# Substitutions in a minibinder against a Denitrovibrio DUF3168 protein

The target is a DUF3168 domain-containing protein from Denitrovibrio.

Target sequence: MISIGGIALPESAVWTNELAHGLPLNSLTNCTDGCGLVHFGEKEKEIDLYVPKIAGELTRQTALLLKALAEQNSEISININGRIKTAVFRTGGLELKPISAKQLHTDTDSYYGFIRLLEV

Starting binder: QSELYRLFRLARRRGRLGLRAPNADGTAIIVRARFRGDRFVFNISRAVLELMGIDPDAPEVEVEVEADGRRATVRMRSERARRRNRVILDPRRQ

In silico complex, binder last:
Amino acid sequence: MISIGGIALPESAVWTNELAHGLPLNSLTNCTDGCGLVHFGEKEKEIDLYVPKIAGELTRQTALLLKALAEQNSEISININGRIKTAVFRTGGLELKPISAKQLHTDTDSYYGFIRLLEV
Amino acid sequence: QSELYRLFRLARRRGRLGLRAPNADGTAIIVRARFRGDRFVFNISRAVLELMGIDPDAPEVEVEVEADGRRATVRMRSERARRRNRVILDPRRQ
């Protein structure tokens, strides 16, 4: 069960980078003299969620609520399977599309796609 | 009100003041203040206010603010923002 600021995502939603989250981000910085520096201690903070392309799972009404949160640029708590985390939306992180193309969408139309957050 | 004043001074020094609304599932929404000189306001979408359980059409609201882990309940006046889907919350008449 995943929720964002109290907005419940469908149970089909998945945490696509779960196994990478929290792992050390070891990086190598190249110097101009050819030596490398390894940076330790940083951890993966990105939280990548995906709502699959399945009719009825994410409504346009819910997608617009998520858009309103993203536009507020607020800190939000998320609940991922009982774990509470504080996050913000990444730039361009809300990427939701309608399942069917229409000129006029209603609140019950189905959407799918990515919700990308950064743990703070 | 003197608790609000202390919270306000702390928030100015640290640059962080948030309007906080907890949800039933243990999550919360925190909207950051914008500082205007010696005052602060919150510019919030109507949809986010509804998510926070705050009536966007009420002329006055009682909300929880937070700075550096300290919280206070503050009465704020609500004003229409320039954009129709946004509201300004302003405690300046405290």

All structures here are predicted, and every binding outcome is computed from their interfaces rather than measured.

## The first two strands and a nearby loop

The first mutant, N23->F, has higher predicted affinity than the starting binder. In the binder's first strand, N23 hydrogen-bonds to the backbone of target G5 and rests against target G6. F23 gives up that bond and lies across both glycines, while binder L51 loses touch with target L65. Glycines leave their backbone exposed, and a flat ring probably covers it well. This mutant becomes the incumbent.

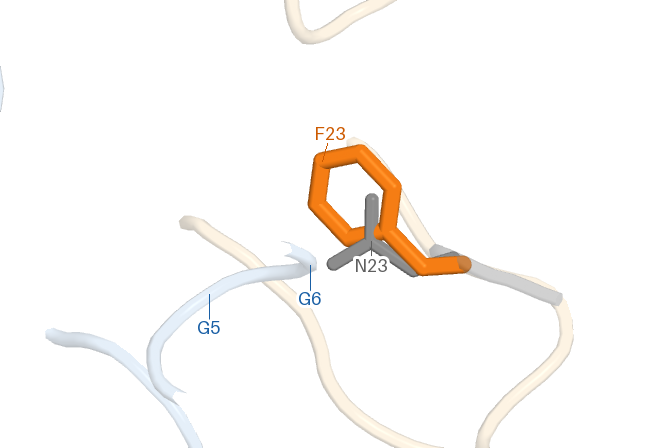
N23->F beside target G5 and G6, with the old side chain gray, the new one orange and target residues blue. Throughout, dashed lines are the polar contacts of just the one model drawn; only those that persist from model to model count as bonds in the text.

With F23->L + G26->L, predicted affinity is much lower. The model no longer places the binder reliably, so the new contacts are unknown. The pair removes the ring and adds bulk in the second strand, where G26 only grazes target I84. Crowding or lost backbone flexibility could contribute, but the two effects are not separated here.

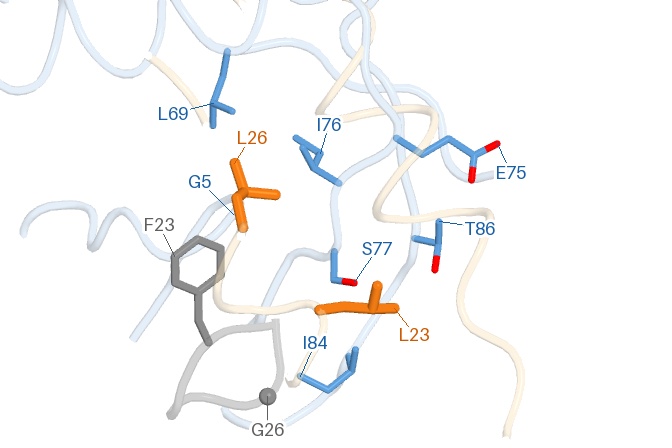
F23->L + G26->L laid onto the earlier pose, with target G5, L69, E75, I76, S77, I84 and T86.

R16->L also lowers predicted affinity sharply and leaves the binding position uncertain. This binder loop residue forms a salt bridge with target E75 in the starting design, but has no consistent partner in the incumbent. Losing a positive charge near E75 may matter, although the incumbent's contacts do not explain so large a drop.

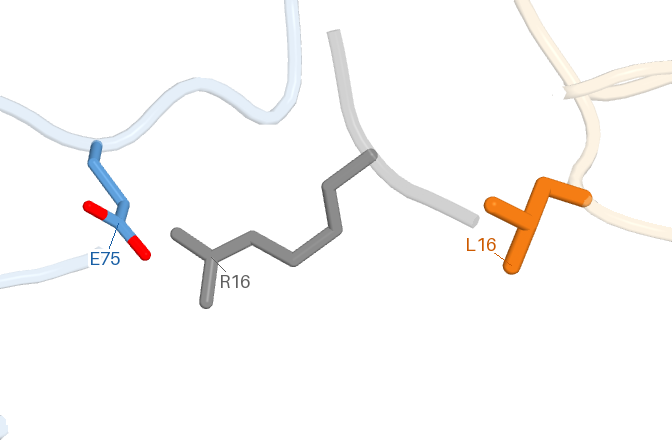
R16->L laid onto the earlier pose, near target E75.

For A28->S, predicted affinity is higher. Position 28, in the binder's second strand, already pairs with target S77 through its backbone. Serine keeps that pairing and adds a side-chain hydrogen bond to S77, though binder L51 slips away from target L69. The small hydroxyl probably reinforces the strand pairing without crowding it. S28 joins F23 in the incumbent.

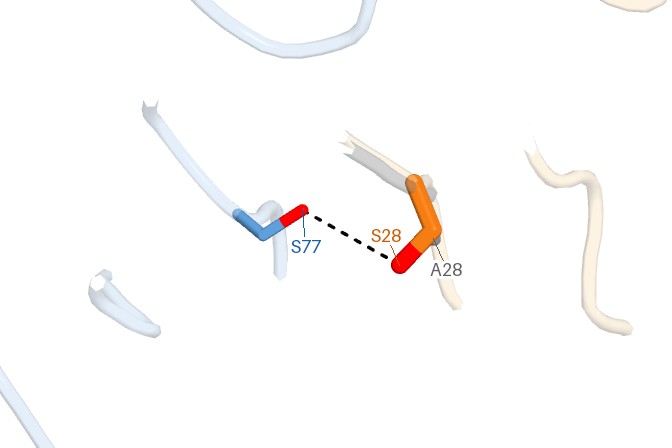
A28->S next to target S77.

## Around the target's glycine loop

Combining F23->I + L51->F gives much lower predicted affinity and no dependable model of the complex. In the incumbent, F23 covers target G5 and G6, and L51, on the binder's second helix, touches neighboring target I7. Both replacements are hydrophobic, so shape may be the difficulty, whether from the branched isoleucine, the larger phenylalanine or both.

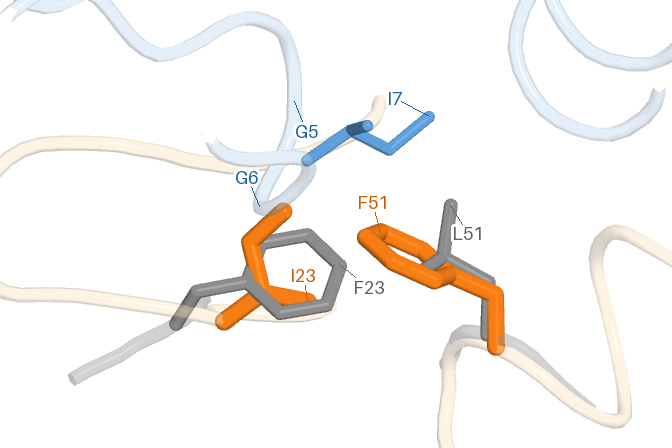
F23->I + L51->F laid onto the earlier pose, with target G5, G6 and I7.

At the same positions, F23->M + L51->N lowers predicted affinity. M23 reaches target G6 but not G5. N51 trades the contact with target I7 for one with L65 and a hydrogen bond to the G5 backbone. That bond apparently cannot make up for the changed nonpolar packing, though neither substitution can be blamed individually.

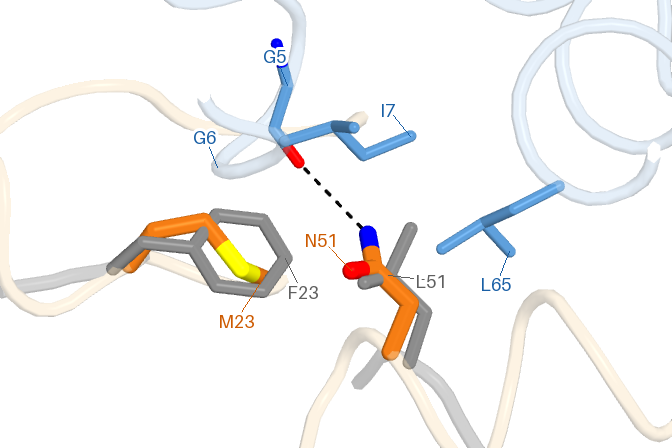
F23->M + L51->N among target G5, G6, I7 and L65.

The mutant D25->N + I44->T falls far below the incumbent in predicted affinity. Binder loop residue D25 hydrogen-bonds to target S3 and, through its backbone, to target N79, while I44 in the fourth strand leans on target Q72. The mutant cannot be positioned with confidence. Neutralizing D25 could weaken its bond to S3, and a smaller, polar residue at 44 could loosen local packing.

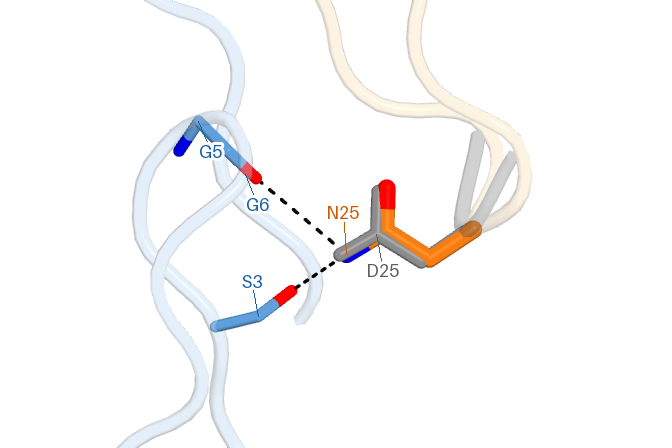
The D25->N substitution, with target S3, G5 and G6.

On its own, F23->L yields lower predicted affinity. Leucine retains target G5 but misses G6. Binder D25 also loses its backbone bond to target N79 and binder T27 its packing there, while binder V48 gains contact with target Q72. This isolates the ring's advantage over leucine, plausibly its broader coverage of the glycines. The drop is milder than with G26->L included, which suggests that substitution does harm too, although the incumbent has since gained S28.

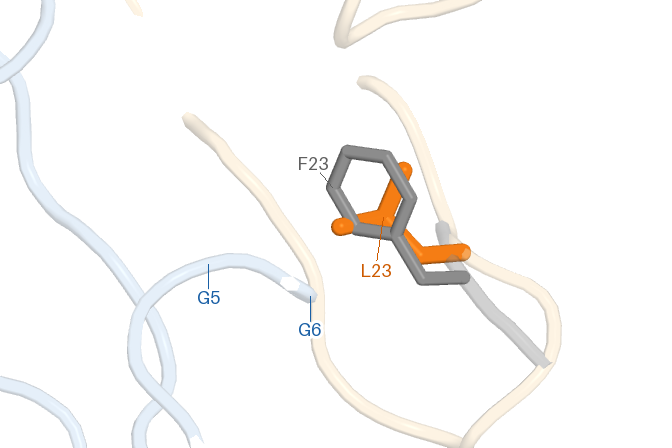
F23->L beside target G5 and G6.

## The strands facing target Q72

D25->S + S45->Q brings a large fall in predicted affinity, with no trustworthy placement of the binder. Serine is shorter than D25 and uncharged, so it may not hold target S3. Binder S45, in the fourth strand, bonds to target Q72 through its backbone, and a long glutamine might crowd that close approach. Either could account for the result.

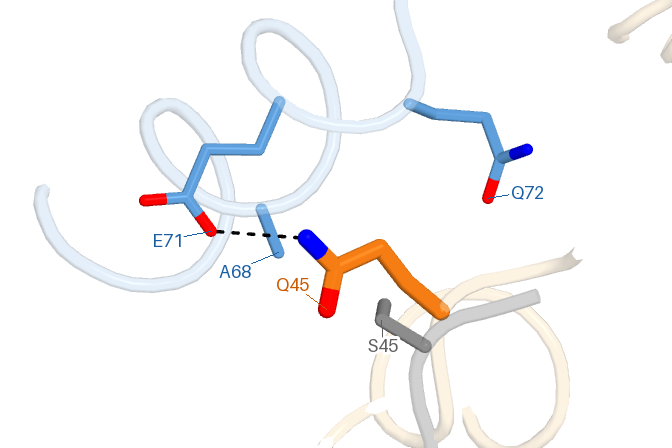
The S45->Q substitution, with target A68, E71 and Q72.

Predicted affinity is lower for V31->P. Both valine and proline touch target Q72, so the contacts show no obvious loss. Proline, however, lacks a backbone NH and fits poorly in strands. It may strain the binder's second strand right beside I30, whose backbone pairs with target E75.

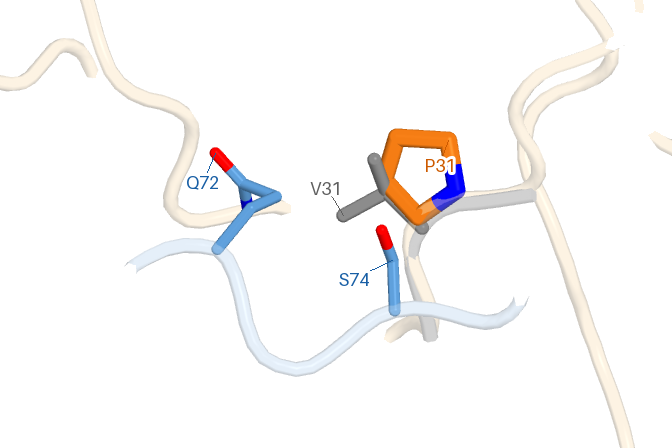
V31->P near target Q72 and S74.

## The glycine loop and the interface's margins

R16->D + F23->Y comes out lower in predicted affinity. Binder R16 only brushes target E75 in this incumbent, and D16 finds no lasting partner. Y23 still covers target G5 and G6, and binder L51 regains target L69. Repulsion between D16 and E75, or an awkwardly placed tyrosine hydroxyl, are possible causes that the contacts cannot distinguish. The loss is smaller than for R16->L, so charge alone is unlikely to explain position 16.

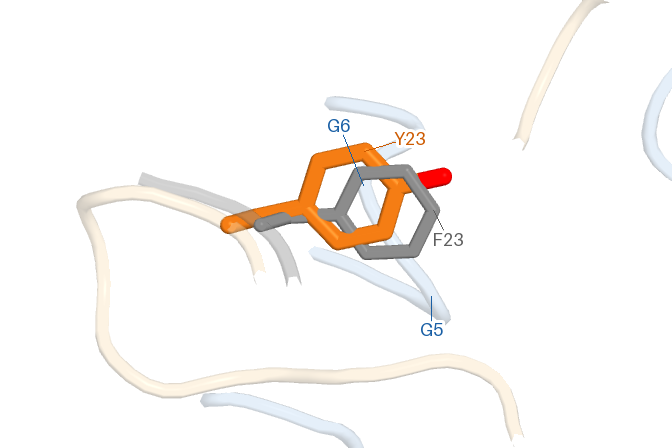
The F23->Y substitution beside target G5 and G6.

A58->D reduces predicted affinity as well. Neither residue at this binder loop position makes a consistent contact with the target. Binder I29 loses its packing against target L69, which hints at an indirect shift, but the contacts do not show how the substitution would cause it.

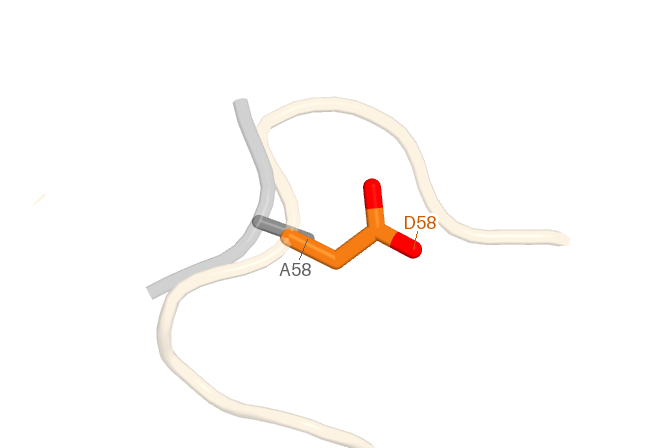
A58->D, with no target residue close enough to draw.

With N43->D, predicted affinity is essentially unchanged, and the incumbent stays. This residue in the binder's fourth strand bonds to target Q72 through its backbone, which aspartate does equally well. That probably explains the tolerance, even though binder I29 loses contact with target I76.

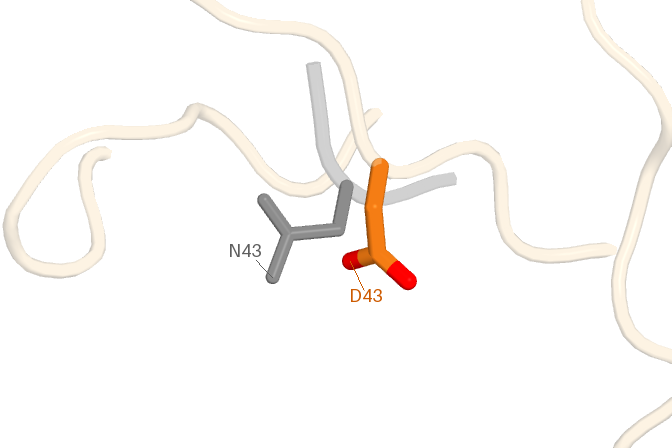
N43->D, with no target residue near enough to be shown.

L51->Q has much lower predicted affinity. Glutamine still touches target I7 and adds a hydrogen bond to the target G5 backbone, while binder I29 loses contact with G5. As with N51, an extra hydrogen bond accompanies a poorer prediction. An amide may be costly to bury beside the target's nonpolar side chains, although this does not explain why the mutant containing N51 loses less.

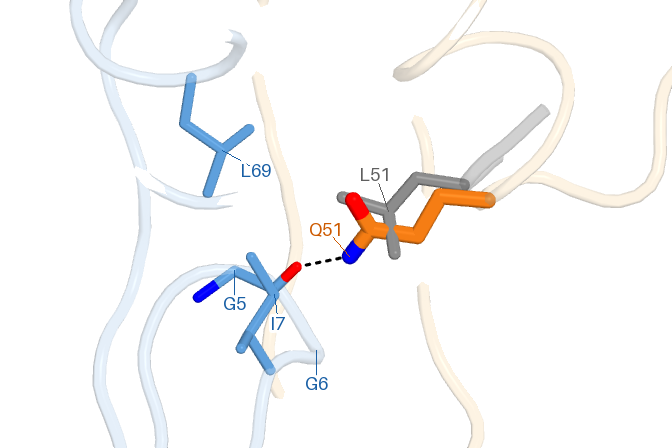
L51->Q among target G5, G6, I7 and L69.

For F23->Q + R86->A, predicted affinity drops steeply and the binder's placement becomes unreliable. A flexible amide replaces the ring over target G5 and G6, and alanine removes a long, charged side chain in the binder's seventh strand that just reaches target Q72. Losing the ring fits the other results at position 23, but R86->A may contribute.

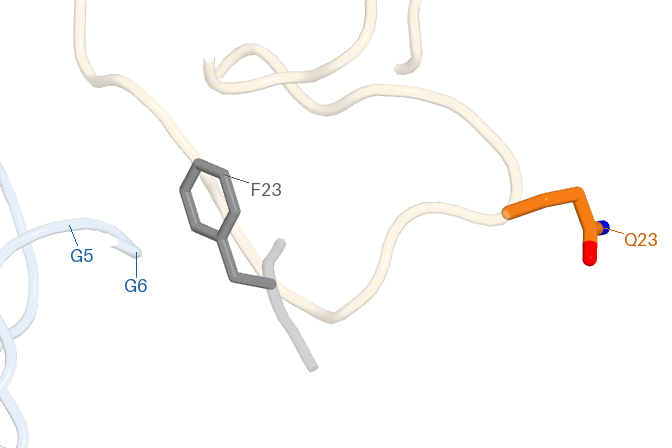
The F23->Q substitution laid onto the earlier pose, with target G5 and G6.

P22->D + E50->R raises predicted affinity. Position 22 precedes F23 in the binder's first strand, and position 50 precedes L51 in its second helix. Neither engages the target consistently before or after, so direct contacts do not explain the gain. Relieving proline's backbone constraint or redistributing surface charge might help, but neither substitution is tested alone. Both enter the incumbent.

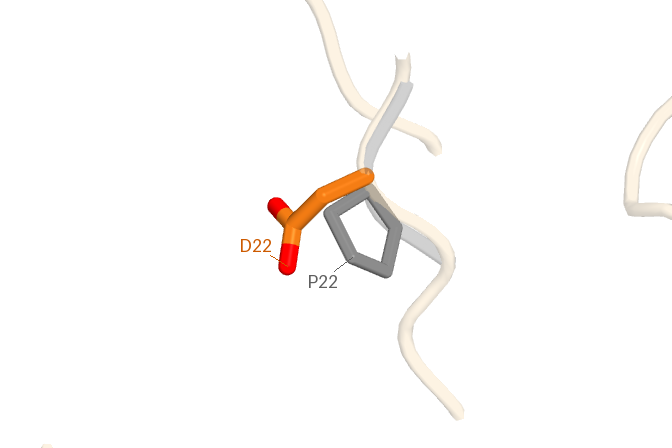
The P22->D substitution, with no target residue close enough to draw.

## What the target wants from a binder

The best design carries P22->D + N23->F + A28->S + E50->R. Its predicted affinity is much higher than that of the starting binder, and its interface is modelled with confidence.

Final binder: QSELYRLFRLARRRGRLGLRADFADGTSIIVRARFRGDRFVFNISRAVLRLMGIDPDAPEVEVEVEADGRRATVRMRSERARRRNRVILDPRRQ

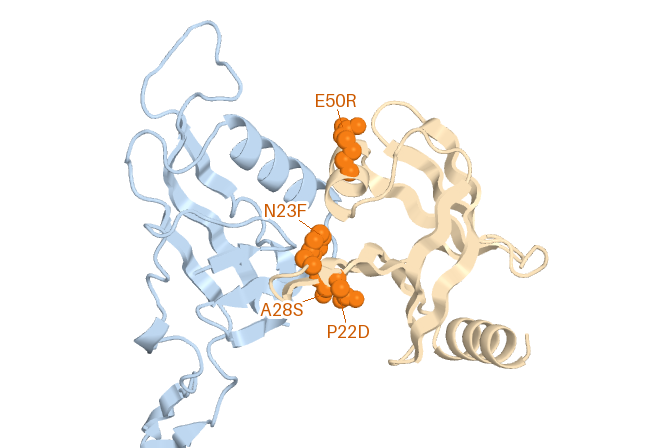
The final complex, with the target pale blue, the binder pale orange and side chains that differ from the start as orange spheres.

The predictions favor a binder strand paired with the target's E75 to S77 stretch through the backbones of S28 and I30. A small hydroxyl side chain at 28 adds a bond to S77, and binder T27 bonds to the target G6 backbone while resting against S77, I78 and N79. Binder R16 and R32 form salt bridges with target E75 in the final model.

Over target G5 and G6, the preferred residue is phenylalanine at binder position 23. Next to it, the best design keeps D25 bonded to target S3 and a glycine at 26, though substitutions at these two positions appear only in pairs. Aliphatic side chains cover the target's nonpolar patch: binder I29 meets L69 and I76, V48 meets A68 and L69, and L51 meets I7 and L65. The binder backbone at 43 and 45 holds target Q72, with asparagine or aspartate tolerated at 43. D22 and R50 are favored together, for reasons that remain unclear.

The predictions argue against leucine at 16 or 23, proline at 31, aspartate at 58 and glutamine at 51. In these models, an added hydrogen bond helps where it supplements the strand pairing, while the designs that bond to the target G5 backbone through a polar side chain fare less well than those with nonpolar residues at 23 and 51.